Researcher: The target is ATG12, a ubiquitin-like autophagy protein from Caenorhabditis, and the binder is a nanobody.

Target sequence: MSEIQPQDAPKLKPPKIRVRIDKIDDESGEVKKKNYDIKLSDTVAHFTATMRKVLRIPASDSLFFYIHERFSPSLDTTFEILARHYAEKDEKGKEVLHLKFSTTPVYG

Starting nanobody: QVQLQESGGGLVQAGGSLRLSCAASGTLLSYLQMGWYRQAPGKERELVAGISILGSTYYADSVKSRFTISRDNAKNTVYLQMNSLKPEDTAVYYCAAERVSSPGDLYWGQGTQVTVSS

Modelled complex:
């Protein structure tokens, strides 16, 4: 028997999505790094925790991410789901998920 | 459960071409990471090509530029176009899939034999 057990096979490459962030109502455009490659297996919760540190958002402030400036996905949502439903191709044909953030709730 | 069925293998002379197909059932292909693996007798199963849920492709160095992986979500089918075949490409080719949420938990097809004669 020369068959390799299925769990010993080389792994497939973990998939990622390019995420572009901007701040809601950011007149000055002071967000320096806007593009991030995020694993599709990550949740919004994990992403938000990481981005709080990267964006230097104080613990006393909320941090919300929005799609199409209309809704904030639940914290349990994965980037697989977000990419499947909301990613758009840029001018070079690359799939990009555009998120905007705010430190206050946005209703509308 | 996800089921995968390969087809398109066979005997071909060196320099020739084959196209392998992998039909998926039990879920939509748009939910799956997909890959083609191969195993020659007495050798380890190796990853030949992969295609991500978003359509990004990647290849083993030994087949780069000669093989092309693609997917047709409407037909729930993944393909491997194999050009400029060499005797060392002789192997059983397997289609494999995984869900993004369960990396490393691969679903496998039964395999299709590709034999390249000199």

Where is the site?

Modeller: It covers the target's proline-rich N-terminal stretch and the adjoining face of the folded body. Every structure and binding outcome here is computed, not measured. Numbering runs sequentially along each chain, without an antibody scheme. Each candidate is compared with the parent, the best design so far.

Researcher: The binder's M34, in CDR1, grazes target L12. Is predicted binding weaker or stronger with M34F?

Modeller: Much weaker, and no reliable pose emerges. This side chain usually points into a nanobody's core, so a rigid ring may disturb the loop's support.

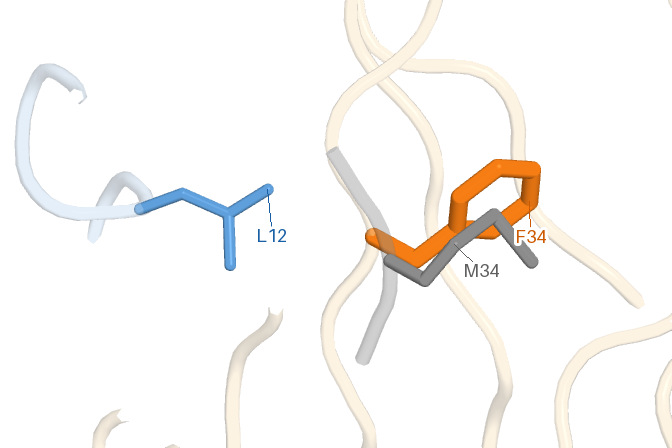
M34F beside target L12, with the old side chain gray, the new one orange and target residues blue. Only one of the repeated predictions is pictured each time, with dashes for its possible hydrogen bonds; the discussion ignores those that don't recur across predictions.

Researcher: G35 in CDR1 lightly touches target L12, and S52 in CDR2 brushes target P15. Is binding gained or reduced with G35S+S52G?

Modeller: Greatly reduced in the prediction, with no dependable placement. Serine might crowd the space near L12, or glycine might loosen CDR2.

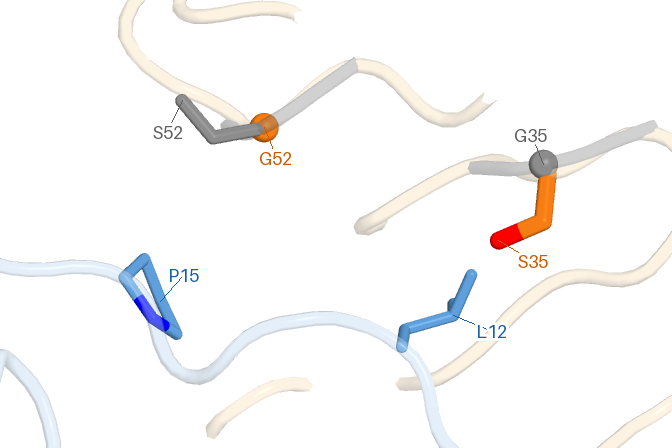
G35S+S52G laid onto the parent's pose, with target L12 and P15.

Researcher: In CDR3, D105 has no steady contact and L106 rests against target L12. Is binding diminished in the D105N+L106R variant?

Modeller: No, it is predicted to be enhanced, and this becomes the parent. N105 still has no steady partner, but R106 hydrogen-bonds to the backbone of target P6, A9 and P10 and lies against A9. The binder's Y37 also picks up A9, and its I53 meets target L40. Arginine plausibly suits a proline-rich stretch, whose carbonyls are available to donors, though the two changes share the credit.

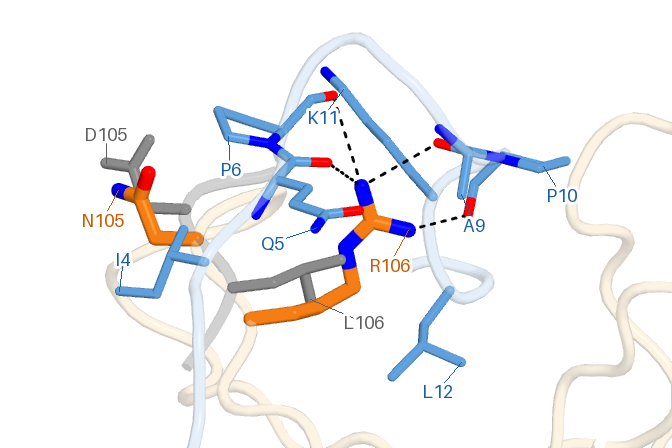
D105N+L106R with the target's N-terminal residues, including P6, A9, P10 and L12.

Researcher: Y58 in CDR2 lies against target K13 and hydrogen-bonds to its backbone, while R106 holds the N-terminal backbone. Is Y58N+R106V something I'd regret ordering?

Modeller: Probably; predicted binding gets far worse, and the pose is uncertain. Asparagine may be too short to reach K13, and valine's side chain cannot hydrogen-bond. Either loss could matter.

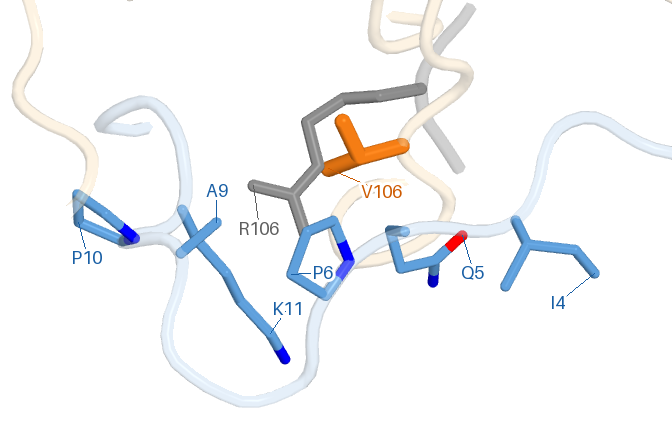
R106V near target P6, A9 and P10.

Researcher: L54 in CDR2 nestles against target I17 and L40. Is the binder improved by L54I?

Modeller: It appears not; modelled binding worsens. Isoleucine keeps I17 but trades L40 for target E95. The residues are equally large, so branching nearer the backbone probably fits this hydrophobic patch less well.

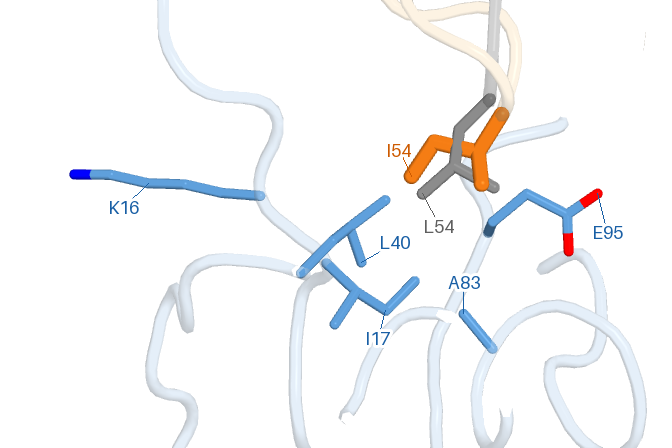
L54I with target I17, L40 and E95.

Researcher: Y31 in CDR1 leans on target R84, and N105 has no steady partner. Weaker or stronger with Y31E+N105Y?

Modeller: Weaker, by prediction. Neither new residue makes a lasting contact, so the tempting salt bridge to R84 does not appear. Losing a ring against arginine may be the cost, but N105Y could contribute.

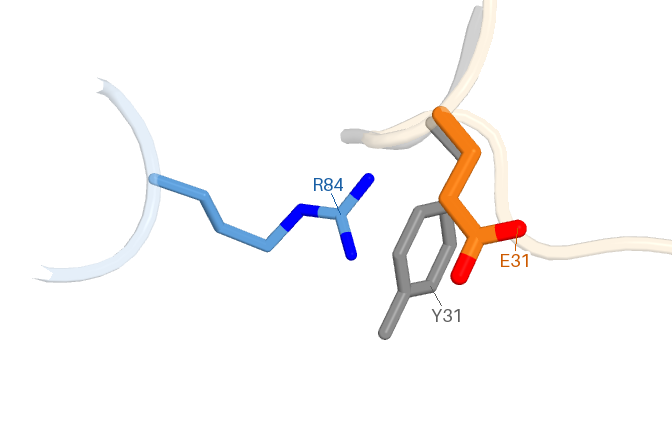
Y31E beside target R84.

Researcher: Y58 holds target K13, and G104 in CDR3 skims target K11. Is binding gained or reduced with Y58E+G104L?

Modeller: Neither; the prediction is about the same, so the parent stays. E58 keeps both the packing and the backbone hydrogen bond at K13, which may explain the tolerance. L104 only brushes target Q7 and K11. At target L12, the binder gains L47 packing and an E98 hydrogen bond to the backbone but loses Y37 packing. Its R106 also sits near the like-charged K11.

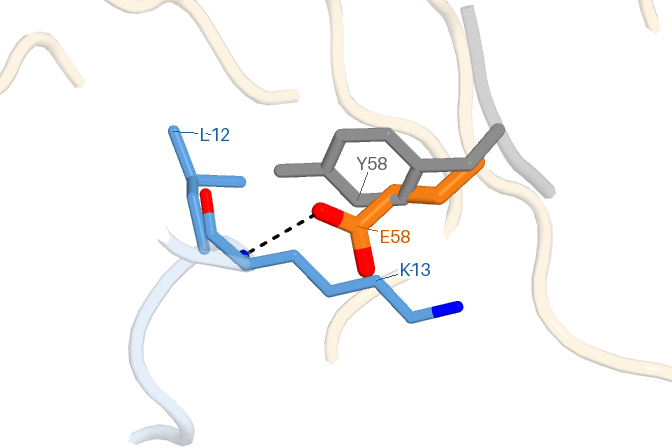
Y58E with target L12 and K13.

Researcher: S52 brushes target P15, and R106 bonds to the backbone of target P6, A9 and P10. Is binding diminished in the S52D+R106L variant?

Modeller: No, it is essentially undiminished in the model, though the parent stays. D52 settles against P15, while L106 and the binder's L47 meet target L12. That packing may offset the lost hydrogen bonds, so arginine is not the only workable residue at 106.

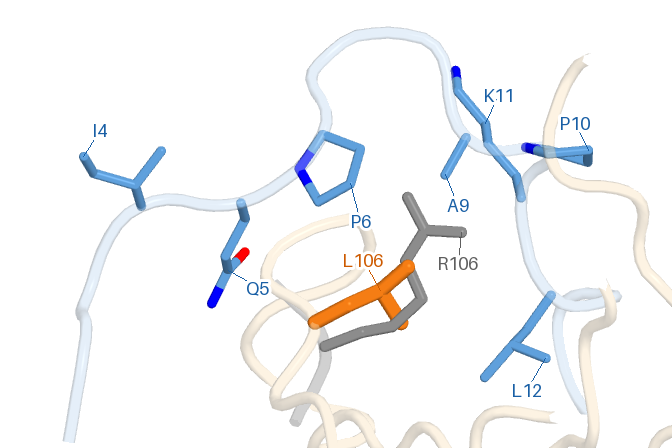
R106L with target residues including P6, A9, P10 and L12.

Researcher: Would I regret ordering Y58I, replacing the tyrosine that holds target K13?

Modeller: Probably; predicted binding is far worse, with no trustworthy pose. This change stands alone, so position 58 matters. Isoleucine cannot offer the hydrogen bond that tyrosine and glutamate both make, which is a likely reason.

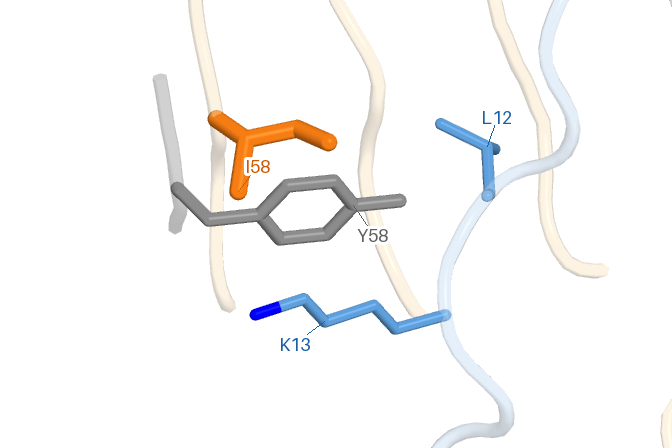
Y58I near target L12 and K13.

Researcher: V100 in CDR3 sits among target P15, L40, S41 and E80. Is the binder improved by V100N?

Modeller: It appears not; computed binding worsens. N100 touches and hydrogen-bonds to E80 but leaves the others. The binder's S30 backbone gains a bond to target R84 and its L54 reaches target A83, while E98 loses target L12 and R106 stops packing on target A9. The new polar contacts apparently do not repay the lost hydrophobic fit.

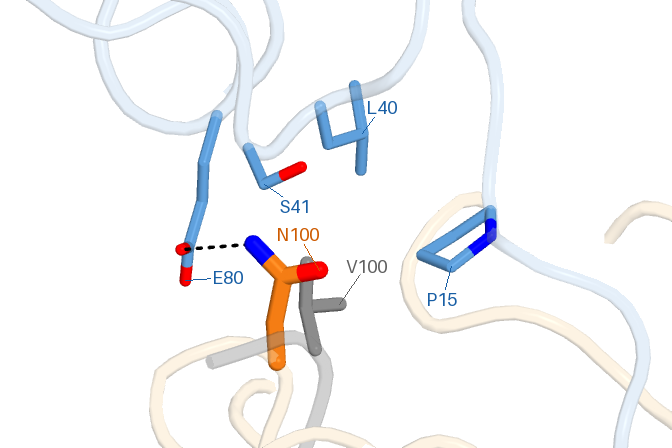
V100N with target P15, L40, S41 and E80.

Researcher: Q33 in CDR1 rests on target P15, and Y58 on target K13. Weaker or stronger with Q33W+Y58Q?

Modeller: Predicted to be far weaker, without a convincing pose. Tryptophan may be too bulky beside P15, or glutamine may fail to hold K13 despite being able to hydrogen-bond.

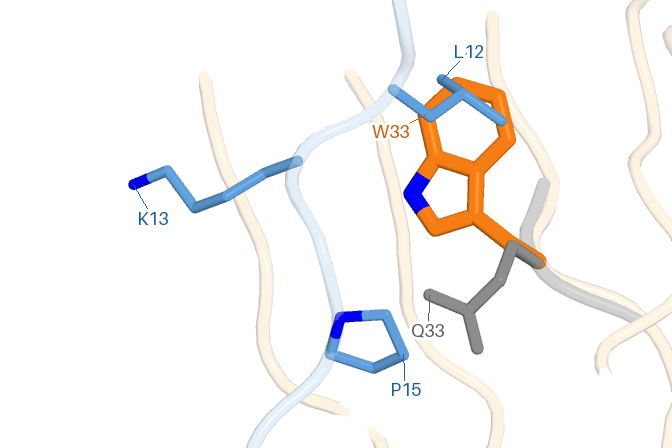
Q33W laid onto the parent's pose, with target L12, K13 and P15.

Researcher: G35 and S52 make light contact with target L12 and P15, respectively. Is binding gained or reduced with G35M+S52L?

Modeller: Sharply reduced in the model, and no pose is reliable. Both changes add bulk close to the target, so crowding is plausible, but I cannot assign it to either.

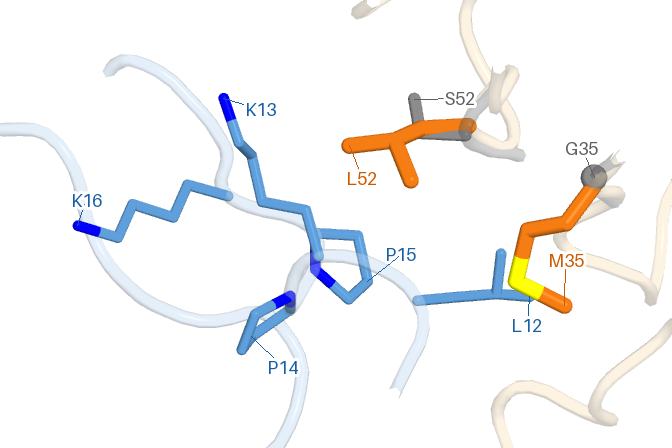
G35M+S52L laid onto the parent's pose, with target L12 through K16.

Researcher: Y31 lies against target R84, and R106 against the N-terminal backbone. Is binding diminished in the Y31F+R106S variant?

Modeller: Yes, heavily, according to the prediction, and the placement is uncertain. Serine probably offers neither arginine's reach nor leucine's packing, although losing the hydroxyl at 31 may also count.

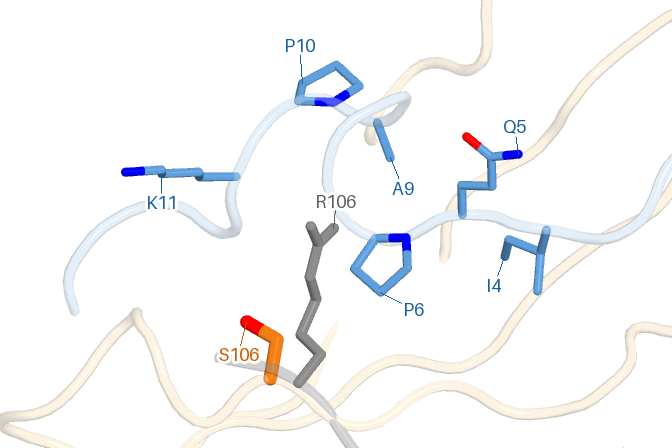
R106S near target P6, A9 and P10.

Researcher: Starting from those same contacts, is Y31L+R106Y something I'd regret ordering?

Modeller: Probably; modelled binding is much worse. L31 hardly reaches target R84. Y106 packs against target L12 and bonds to its backbone, but the binder's Y37, I53 and E98 lose their packing on target A9, L40 and L12, respectively. Together, the changes seem to loosen the wider interface.

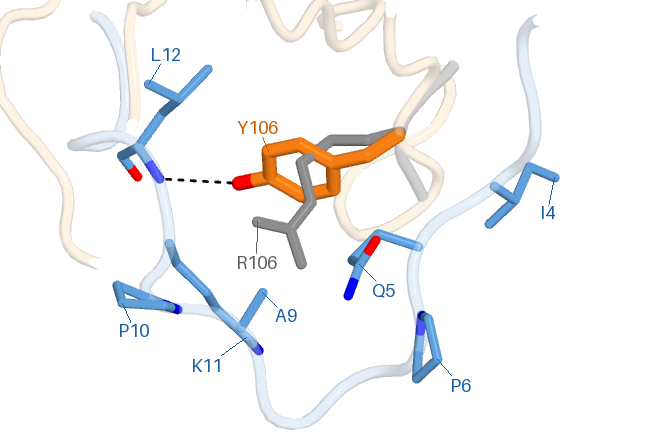
R106Y with target residues including A9, P10 and L12.

Researcher: S56 in CDR2 has no steady contact. Is the binder improved by S56D?

Modeller: It appears so; predicted binding improves, and this is the new parent. D56 lightly touches target K16 and K94, while the binder's I53 loses target L40. Attraction between the acid and the lysines is a reasonable explanation, even without a firm salt bridge.

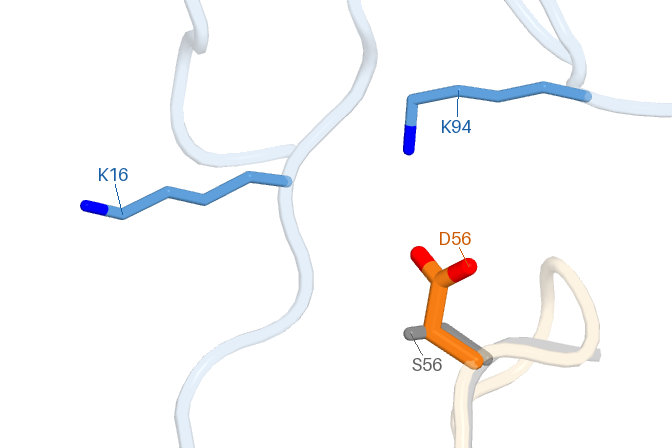
S56D with target K16 and K94.

Researcher: S52 still skims target P15, and Y107 in CDR3 has no steady partner. Weaker or stronger with S52N+Y107D?

Modeller: Stronger in the prediction, so both are carried forward. N52 packs against P15, and the binder's I53 regains target L40. D107 makes no lasting contact. A snugger CDR2 may help, as might extra negative charge near a lysine-rich target, but neither change is isolated.

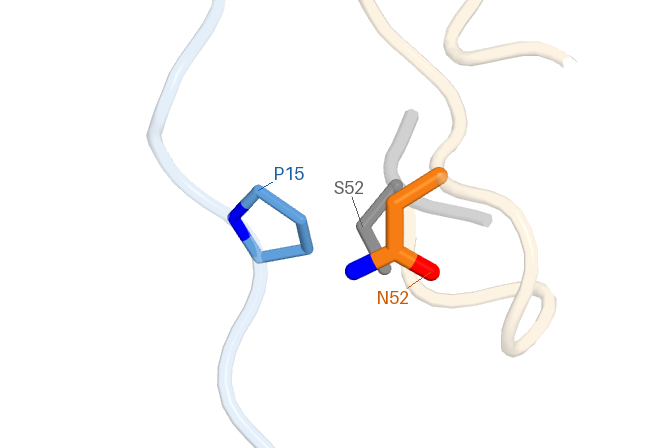
S52N beside target P15.

Researcher: Y58 holds target K13, and V100 sits among target P15, L40, S41 and E80. Is binding gained or reduced with Y58V+V100H?

Modeller: Predicted binding is greatly reduced, with no credible pose. Valine at 58 lacks a hydrogen-bonding group, as isoleucine does, and histidine may be too large and polar at 100.

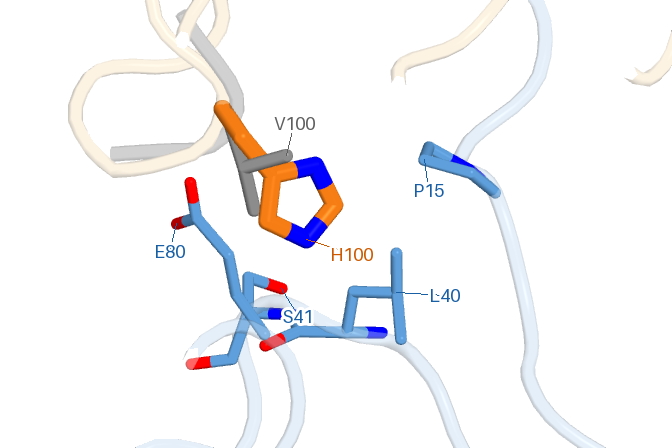
V100H with target P15, L40, S41 and E80.

Researcher: Which design is best overall?

Modeller: The one carrying S52N+S56D+D105N+L106R+Y107D. It is predicted to bind far better than the start, with moderate confidence in the interface.

Its sequence is: QVQLQESGGGLVQAGGSLRLSCAASGTLLSYLQMGWYRQAPGKERELVAGINILGDTYYADSVKSRFTISRDNAKNTVYLQMNSLKPEDTAVYYCAAERVSSPGNRDWGQGTQVTVSS

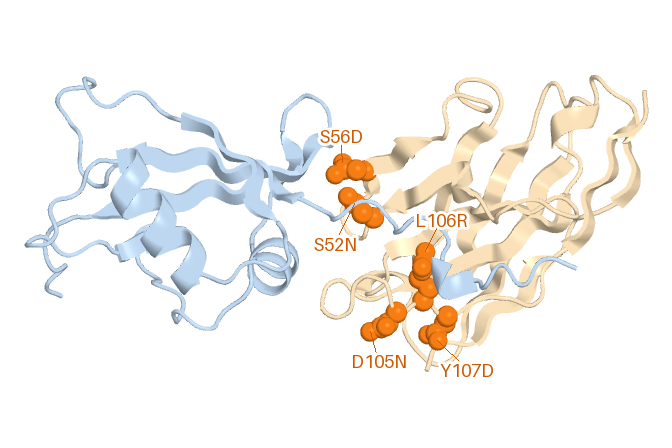
The whole final complex, with the target pale blue, the binder pale orange and side chains that differ from the start as orange spheres.

Researcher: What does this target want from a binder?

Modeller: The predictions favor a hold on both the N-terminal stretch and the folded body. Along the stretch, the binder's R106 bonds to the backbone of target Q7, A9 and P10 in the best design, supported by framework Y37, R45 and W108, while E98 covers target L12. Leucine at 106 is workable alongside D52. Position 58 seems to need a side chain that reaches and hydrogen-bonds to the target's K13 backbone: tyrosine, or glutamate in the pairing tried.

Around target P15, I17 and L40, the predictions favor closely fitting hydrophobic residues, L54 and V100, with modest polar ones, Q33 and N52, against the proline. They also favor an acid at 56 near target K16 and K94, and keeping Y31 against target R84.

They argue against phenylalanine at 34, isoleucine at 54 or 58, and asparagine at 100. Tryptophan at 33, anything larger than glycine at 35, and valine, serine or tyrosine at 106 also look risky, though that evidence comes only from paired changes.